Student: The target is the phosphocarrier protein HPr from a Clostridiales bacterium, with this sequence: MLEKRIKVRTGVGLHARPAARLVAEAAKHSCRVTVEYGGRVADAKSILQVLALGVKDGEEILVRVEGDGDAEVLEALAACLDDSAGTEGNGRCCSS

The starting design is a 90-residue minibinder: GPYYPGPVMIEPESEDTVNVFIIIRREGYYNIYAEVRKRDIEYLGDNRYRIPVGEDDITYPENVKEVEIEIEEELSENIYRAKRIRVRRR

The predicted pose of the binder on its target:
Amino acid sequence: MLEKRIKVRTGVGLHARPAARLVAEAAKHSCRVTVEYGGRVADAKSILQVLALGVKDGEEILVRVEGDGDAEVLEALAACLDDSAGTEGNGRCCSS
Amino acid sequence: GPYYPGPVMIEPESEDTVNVFIIIRREGYYNIYAEVRKRDIEYLGDNRYRIPVGEDDITYPENVKEVEIEIEEELSENIYRAKRIRVRRR
């Protein structure tokens, strides 16, 4: 199990397209993936739970990954949260 | 294709578009995000709607073409219980 505090740098927080990219990436893996914010925990494989967190741009979340390949999965998820290096709009971090 | 009950979120994005978010926690476990023009949502009668999913929208599993939903009730602002959700893939 690995966990990391990650600052959300998407310009819009953890909402809409960035949230969908994070969730799609998490869903590709058998690991258990959670996001914690403000004392609440969301299943990162559930778009509605992630949206319900209400994470704004510039805020930190705690990402936990439990299972095989946890380091690689955590790195991929972190990349979804940082759109500063992004090319125009096609979330490579979360595309398969 | 298969039919599933589940929650659906439909929120305004602009005057002309909405964001649609769907999760189905059954076989194939779908997460669907679509940004949809309101005029492209087809009302089928009886609280049923057909919602197109574009190639730039984000789904897992991938290649979702459209969803049909039958809305049963509003649970809270922008969140609905769908009695039936049917996913069609490309």
């Amino acid at each position: 199990m690995l966990e990391k505090r990650i600052k959300v740098r998407t310009g819009v927080g953890l909402h809409a397209r960035p949230a969908a990219r994070l969730v799609a990436e998490a869903a590709k893996h058998s690991c258990r993936v959670t996001v914690e914010y403000g004392g609440r925990v969301a299943d990162a494989k559930s778009i509605l739970q992630v949206l319900a967190l209400g994470v704004k741009d510039g805020e930190e979340i705690l990402v936990r990954v439990e299972g095989d390949g946890d380091a690689e999965v955590l790195e991929a998820l972190a990349a979804c949260l940082d759109d500063s290096a992004g090319t125009e709009g096609n979330g490579r971090c979360c595309s398969s | 294709g298969p039919y599933y009950p589940g929650p659906v979120m439909i929120e305004p994005e602009s005057e002309d578009t909405v964001n649609v978010f769907i999760i189905i926690r059954r076989e194939g476990y779908y997460n669907i995000y679509a940004e949809v023009r309101k005029r492209d949502i087809e009302y089928l009668g009886d609280n049923r709607y057909r919602i197109p999913v574009g190639e730039d929208d984000i789904t897992y599993p991938e290649n979702v073409k459209e969803v049909e939903i039958e809305i049963e009730e509003e649970l809270s602002e922008n969140i609905y219980r769908a009695k039936r959700i049917r996913v069609r893939r490309r």

Where do they meet?

Tutor: The binder lays its strands against two helical stretches of the target, one including R17, A20, R21, V23, A24, A27 and K28, the other I47, L48 and L51. The target's H15, A16, K45 and S46 lie in adjoining loops. Structures and outcomes here are all computed, with no assay behind them. Each step makes one substitution in the binder and is compared with the template, the best design so far.

Student: Binder I58, on the sixth strand, rests against the target's R17, A20 and R21. What does I58N do?

Tutor: Predicted affinity falls sharply, and the variant has no reliable docked position. Isoleucine probably suits a patch made of alanine and the hydrocarbon stems of two arginines, which a polar amide covers poorly.

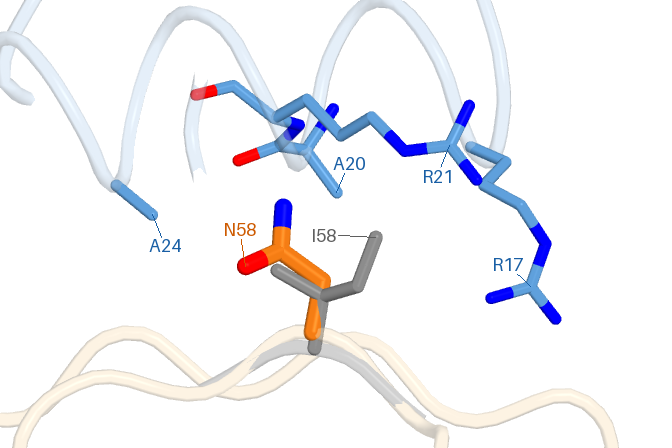
I58N laid onto the template's pose near target R17, A20, R21 and A24, with the old side chain gray, the new one orange and target residues blue. Only one of the repeated predictions is pictured each time, with dashes for its possible hydrogen bonds; some don't hold up in repeat predictions, and the text doesn't count them.

Student: M9, on the first strand, touches the target's L48. How does M9F fare?

Tutor: It comes out far behind in the prediction. The ring reaches target L48 and L51, and binder I23 gains contact with I47. But binder N31 loses its hydrogen bonds to the target backbone, and Y29 leaves target K45. The rigid ring may shift how the binder sits.

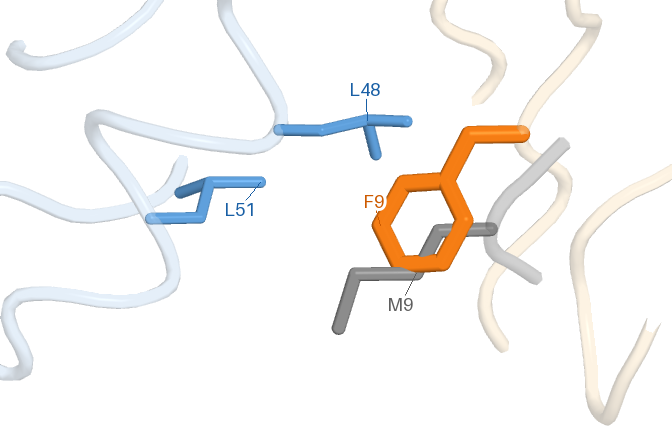
M9F beside target L48 and L51.

Student: What about E62Q, in a loop with no steady target contact?

Tutor: The calculation disfavors it. Glutamine only grazes the target's S96, while binder N31 loses its bond to the backbone of target I47. How this loop would cause that is unclear.

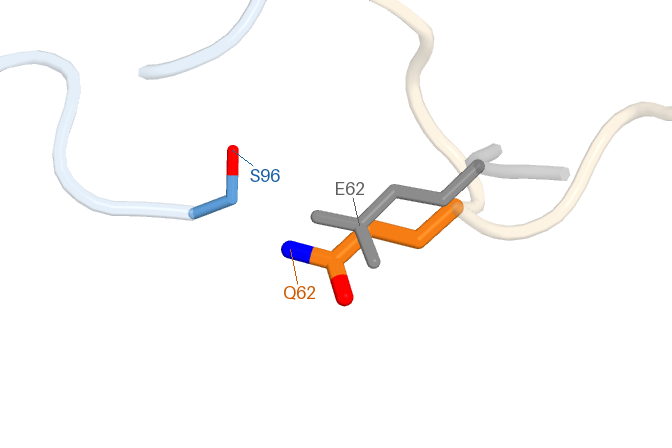
E62Q with target S96.

Student: Back at I58, over the target's alanine and arginines, what happens with I58H?

Tutor: It is strongly disfavored by the calculation and cannot be placed with confidence. Both polar replacements fare badly, suggesting a need for a nonpolar side chain.

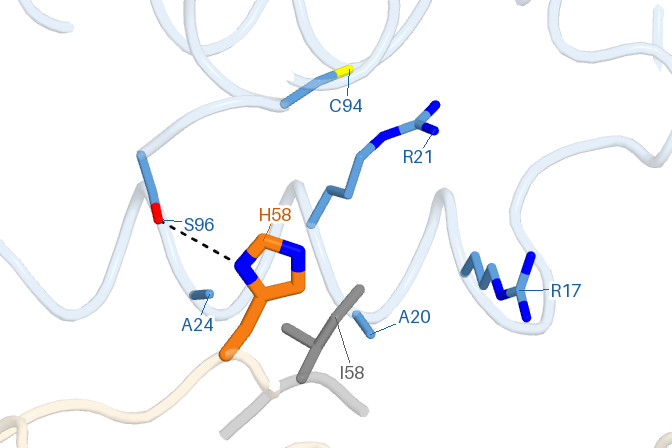
I58H near target R17, A20, R21 and A24.

Student: The binder's loop residue D56 makes a backbone hydrogen bond with target R17. And D56E?

Tutor: Predicted affinity falls. That bond survives and binder I23 picks up target I47, but N31 again loses its bond to I47. The longer side chain may nudge the pose, though its own contacts explain little.

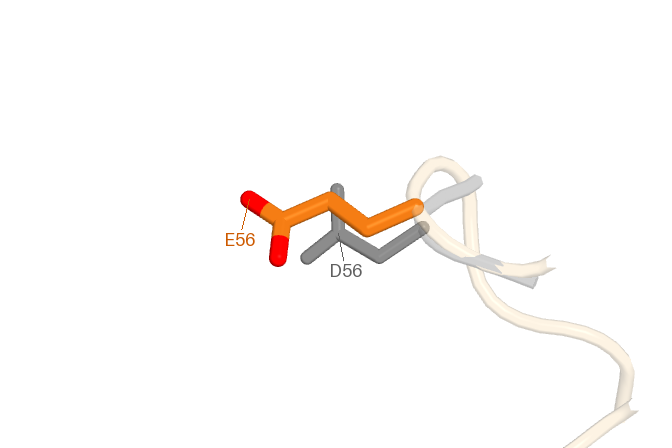
D56E, with no target residue close enough to draw.

Student: N31, on the third strand, lies against target V23 and I47 and hydrogen-bonds to the backbone of K45 and I47. What comes of N31Y?

Tutor: The variant lands far behind in the prediction, with no trustworthy binding arrangement. A compact amide can both donate and accept hydrogen bonds, and a bulky ring probably cannot reproduce that fit.

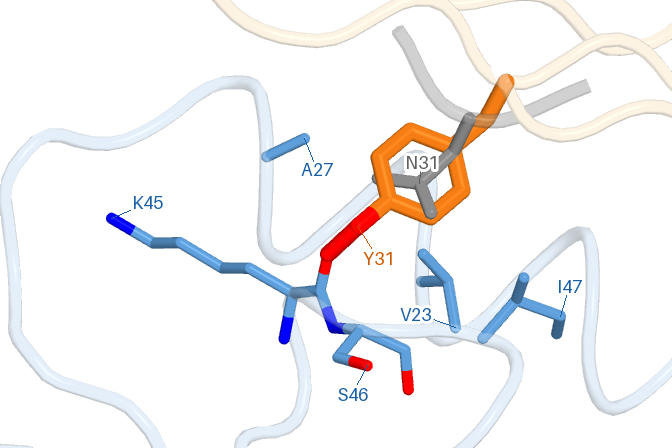
N31Y near target V23, K45, S46 and I47.

Student: Binder F21, on the second strand, contacts target A16, I47 and L51. How about F21Y?

Tutor: It comes out ahead in the prediction and becomes the template. The ring keeps those contacts and adds a hydrogen bond to the backbone of A16. The new hydroxyl likely supplies that anchor without sacrificing hydrophobic packing.

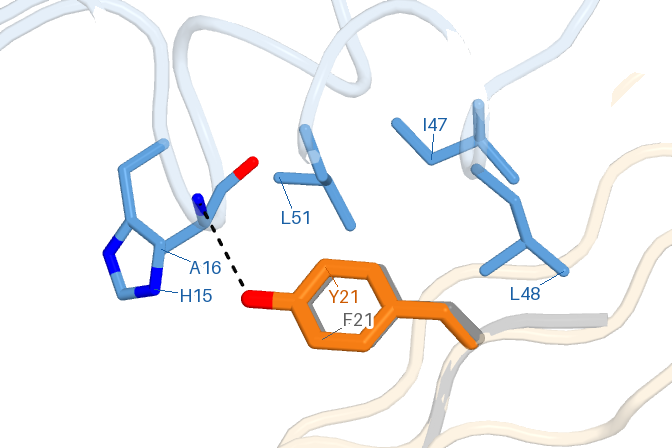
F21Y among target A16, I47 and L51.

Student: P7, on the first strand, leans on the target's L48. What does P7E do?

Tutor: The calculation favors it, so it is carried forward alongside Y21. Glutamate still touches L48, and the salt bridge from binder E35 to target R17 disappears, so the contacts don't explain the gain. Perhaps the strand benefits from losing proline, which lacks a backbone NH.

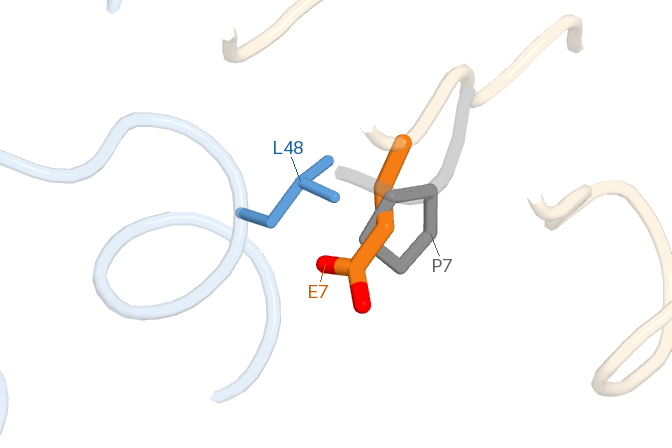
P7E beside target L48.

Student: Y33, on the third strand, covers target A16, R17 and A20. What about Y33Q?

Tutor: Predicted affinity drops steeply. Glutamine keeps only A20, and the return of binder E35's salt bridge does not compensate. The ring's broad face seems to matter.

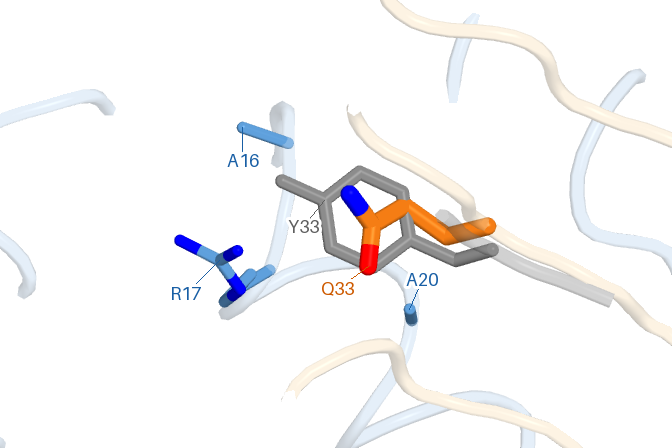
Y33Q with target A16, R17 and A20.

Student: E11, on the first strand, touches and hydrogen-bonds to the target's H15. How does E11L do?

Tutor: It falls well behind in the prediction. Leucine has no lasting target contact, presumably because it cannot replace the carboxylate as a hydrogen-bond partner for histidine.

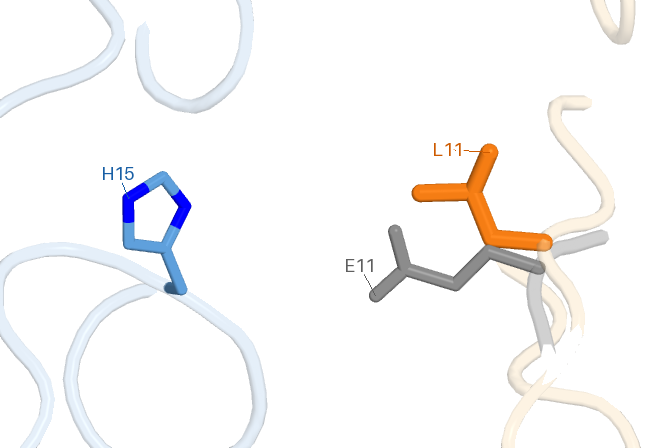
E11L near target H15.

Student: Take Y33 again, spanning target A16, R17 and A20. What happens with Y33F?

Tutor: Predicted affinity is about unchanged, and the template keeps tyrosine. Phenylalanine retains all those contacts, so the hydroxyl appears dispensable here.

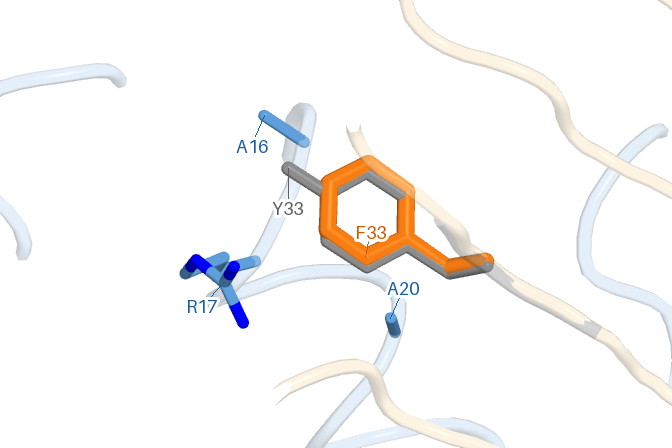
Y33F against target A16, R17 and A20.

Student: Binder E7 now rests on target L48. And E7Q?

Tutor: The two are level in the prediction, so E7 stays. Glutamine touches L48 too, suggesting that the earlier gain over proline does not depend on negative charge.

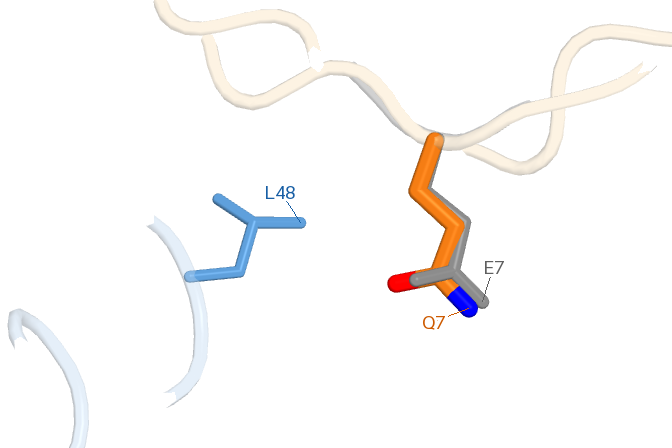
E7Q beside target L48.

Student: Y60, on the sixth strand, lies across target A24, A27 and K28. What does Y60S do?

Tutor: The calculation has no real preference, and Y60 remains. Serine reaches only A24, so the ring's other contacts apparently contribute little.

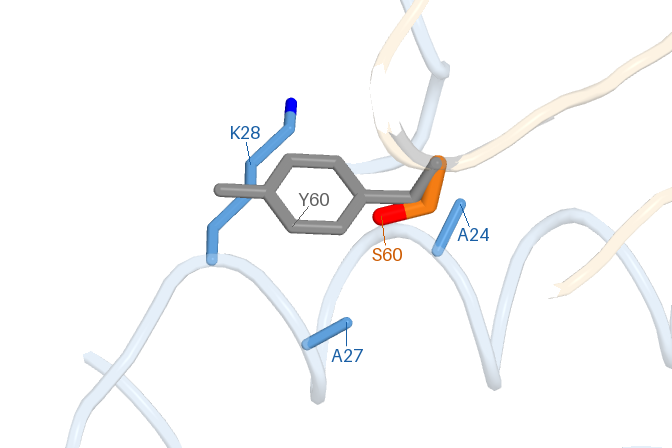
Y60S with target A24, A27 and K28.

Student: What if the Y33 ring over target A16, R17 and A20 is replaced through Y33R?

Tutor: That is heavily disfavored by the calculation. Arginine touches R17 and A20 but leaves A16, and binder Y21 loses its bond to A16. Setting a positive charge beside the target's R17 probably compounds the loss of the ring.

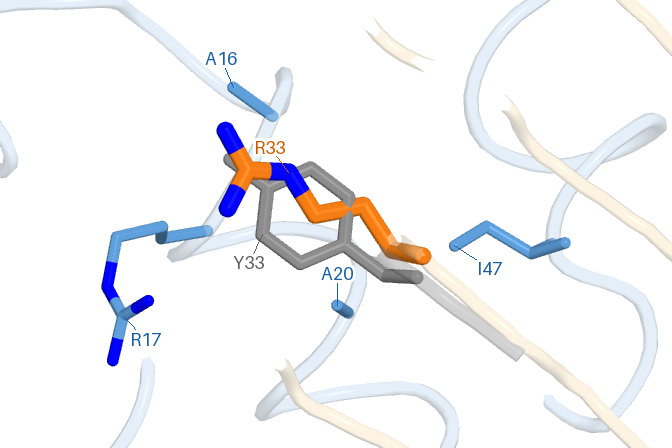
Y33R near target A16, R17 and A20.

Student: And Y33V, at that same contact with target A16, R17 and A20?

Tutor: It comes out behind in the prediction, though less severely than glutamine or arginine. Valine touches target A20 and I47 but gives up A16 and R17. Nonpolar character seems to help, but only the aromatic rings span the patch.

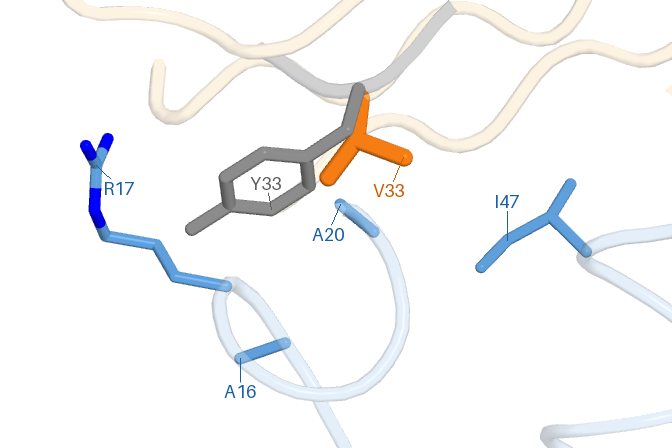
Y33V with target A16, R17, A20 and I47.

Student: Binder N31 bonds to the backbone of target K45 and I47 and touches V23. How does N31R fare?

Tutor: There is a large fall in predicted affinity. Arginine keeps the K45 bond and contacts target V23 and A27, but loses I47 altogether, even as binder E35 regains its salt bridge. Like tyrosine, it is probably too large for asparagine's place.

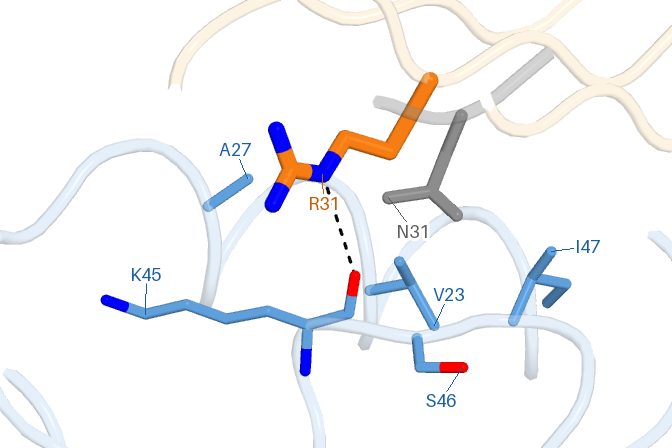
N31R near target V23, A27, K45 and I47.

Student: Binder I23, on the second strand, sits against target S46 and L48. What comes of I23E?

Tutor: Predicted affinity rises, making this the template. Glutamate keeps both contacts and adds hydrogen bonds to S46 and the backbone of L48. Binder E35 recovers its salt bridge with target R17, while M9 leaves L48. The carboxylate likely suits the start of this target helix, where backbone NH groups lack partners.

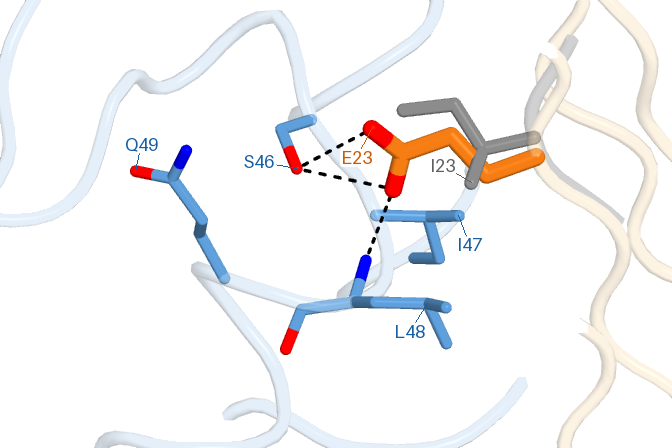
I23E beside target S46, I47, L48 and Q49.

Student: Which design is best overall?

Tutor: The one combining P7E, F21Y and I23E, which is far ahead of the start in the prediction and has a confidently modelled interface: GPYYPGEVMIEPESEDTVNVYIEIRREGYYNIYAEVRKRDIEYLGDNRYRIPVGEDDITYPENVKEVEIEIEEELSENIYRAKRIRVRRR

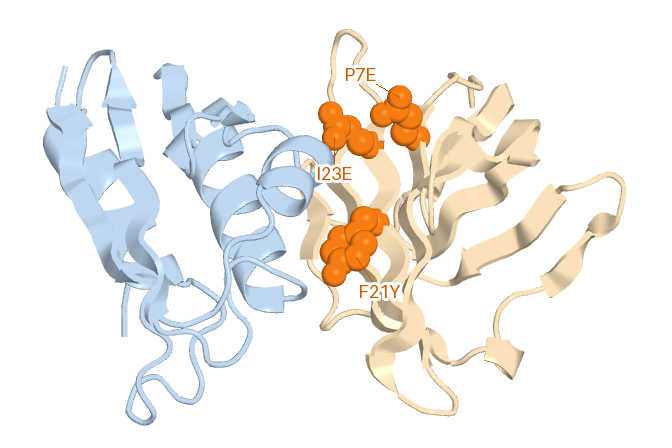
The final complex, with the target pale blue, the binder pale orange and side chains that differ from the start as orange spheres.

Student: So what does this target want from a binder?

Tutor: The predictions favor nonpolar packing held by well-placed hydrogen bonds. On the binder, that means isoleucine at 58 and an aromatic ring at 33, both over the target's R17 and A20, and tyrosine at 21 bonding to the backbone of target A16. Asparagine at 31 and glutamate at 23 hold the target's stretch from K45 to L48, while glutamate at 11 engages H15. Binder E35 and D57 form salt bridges with target R17 in the final model, although E35's bridge does not track the outcomes.

Position 7 does equally well with glutamate or glutamine, and 60 tolerates serine. The calculation argues against polar replacements at 58, nonaromatic ones at 33, bulk at 31 and leucine at 11. It also disfavors M9F, D56E and E62Q, each of which comes with lost backbone bonding by binder N31.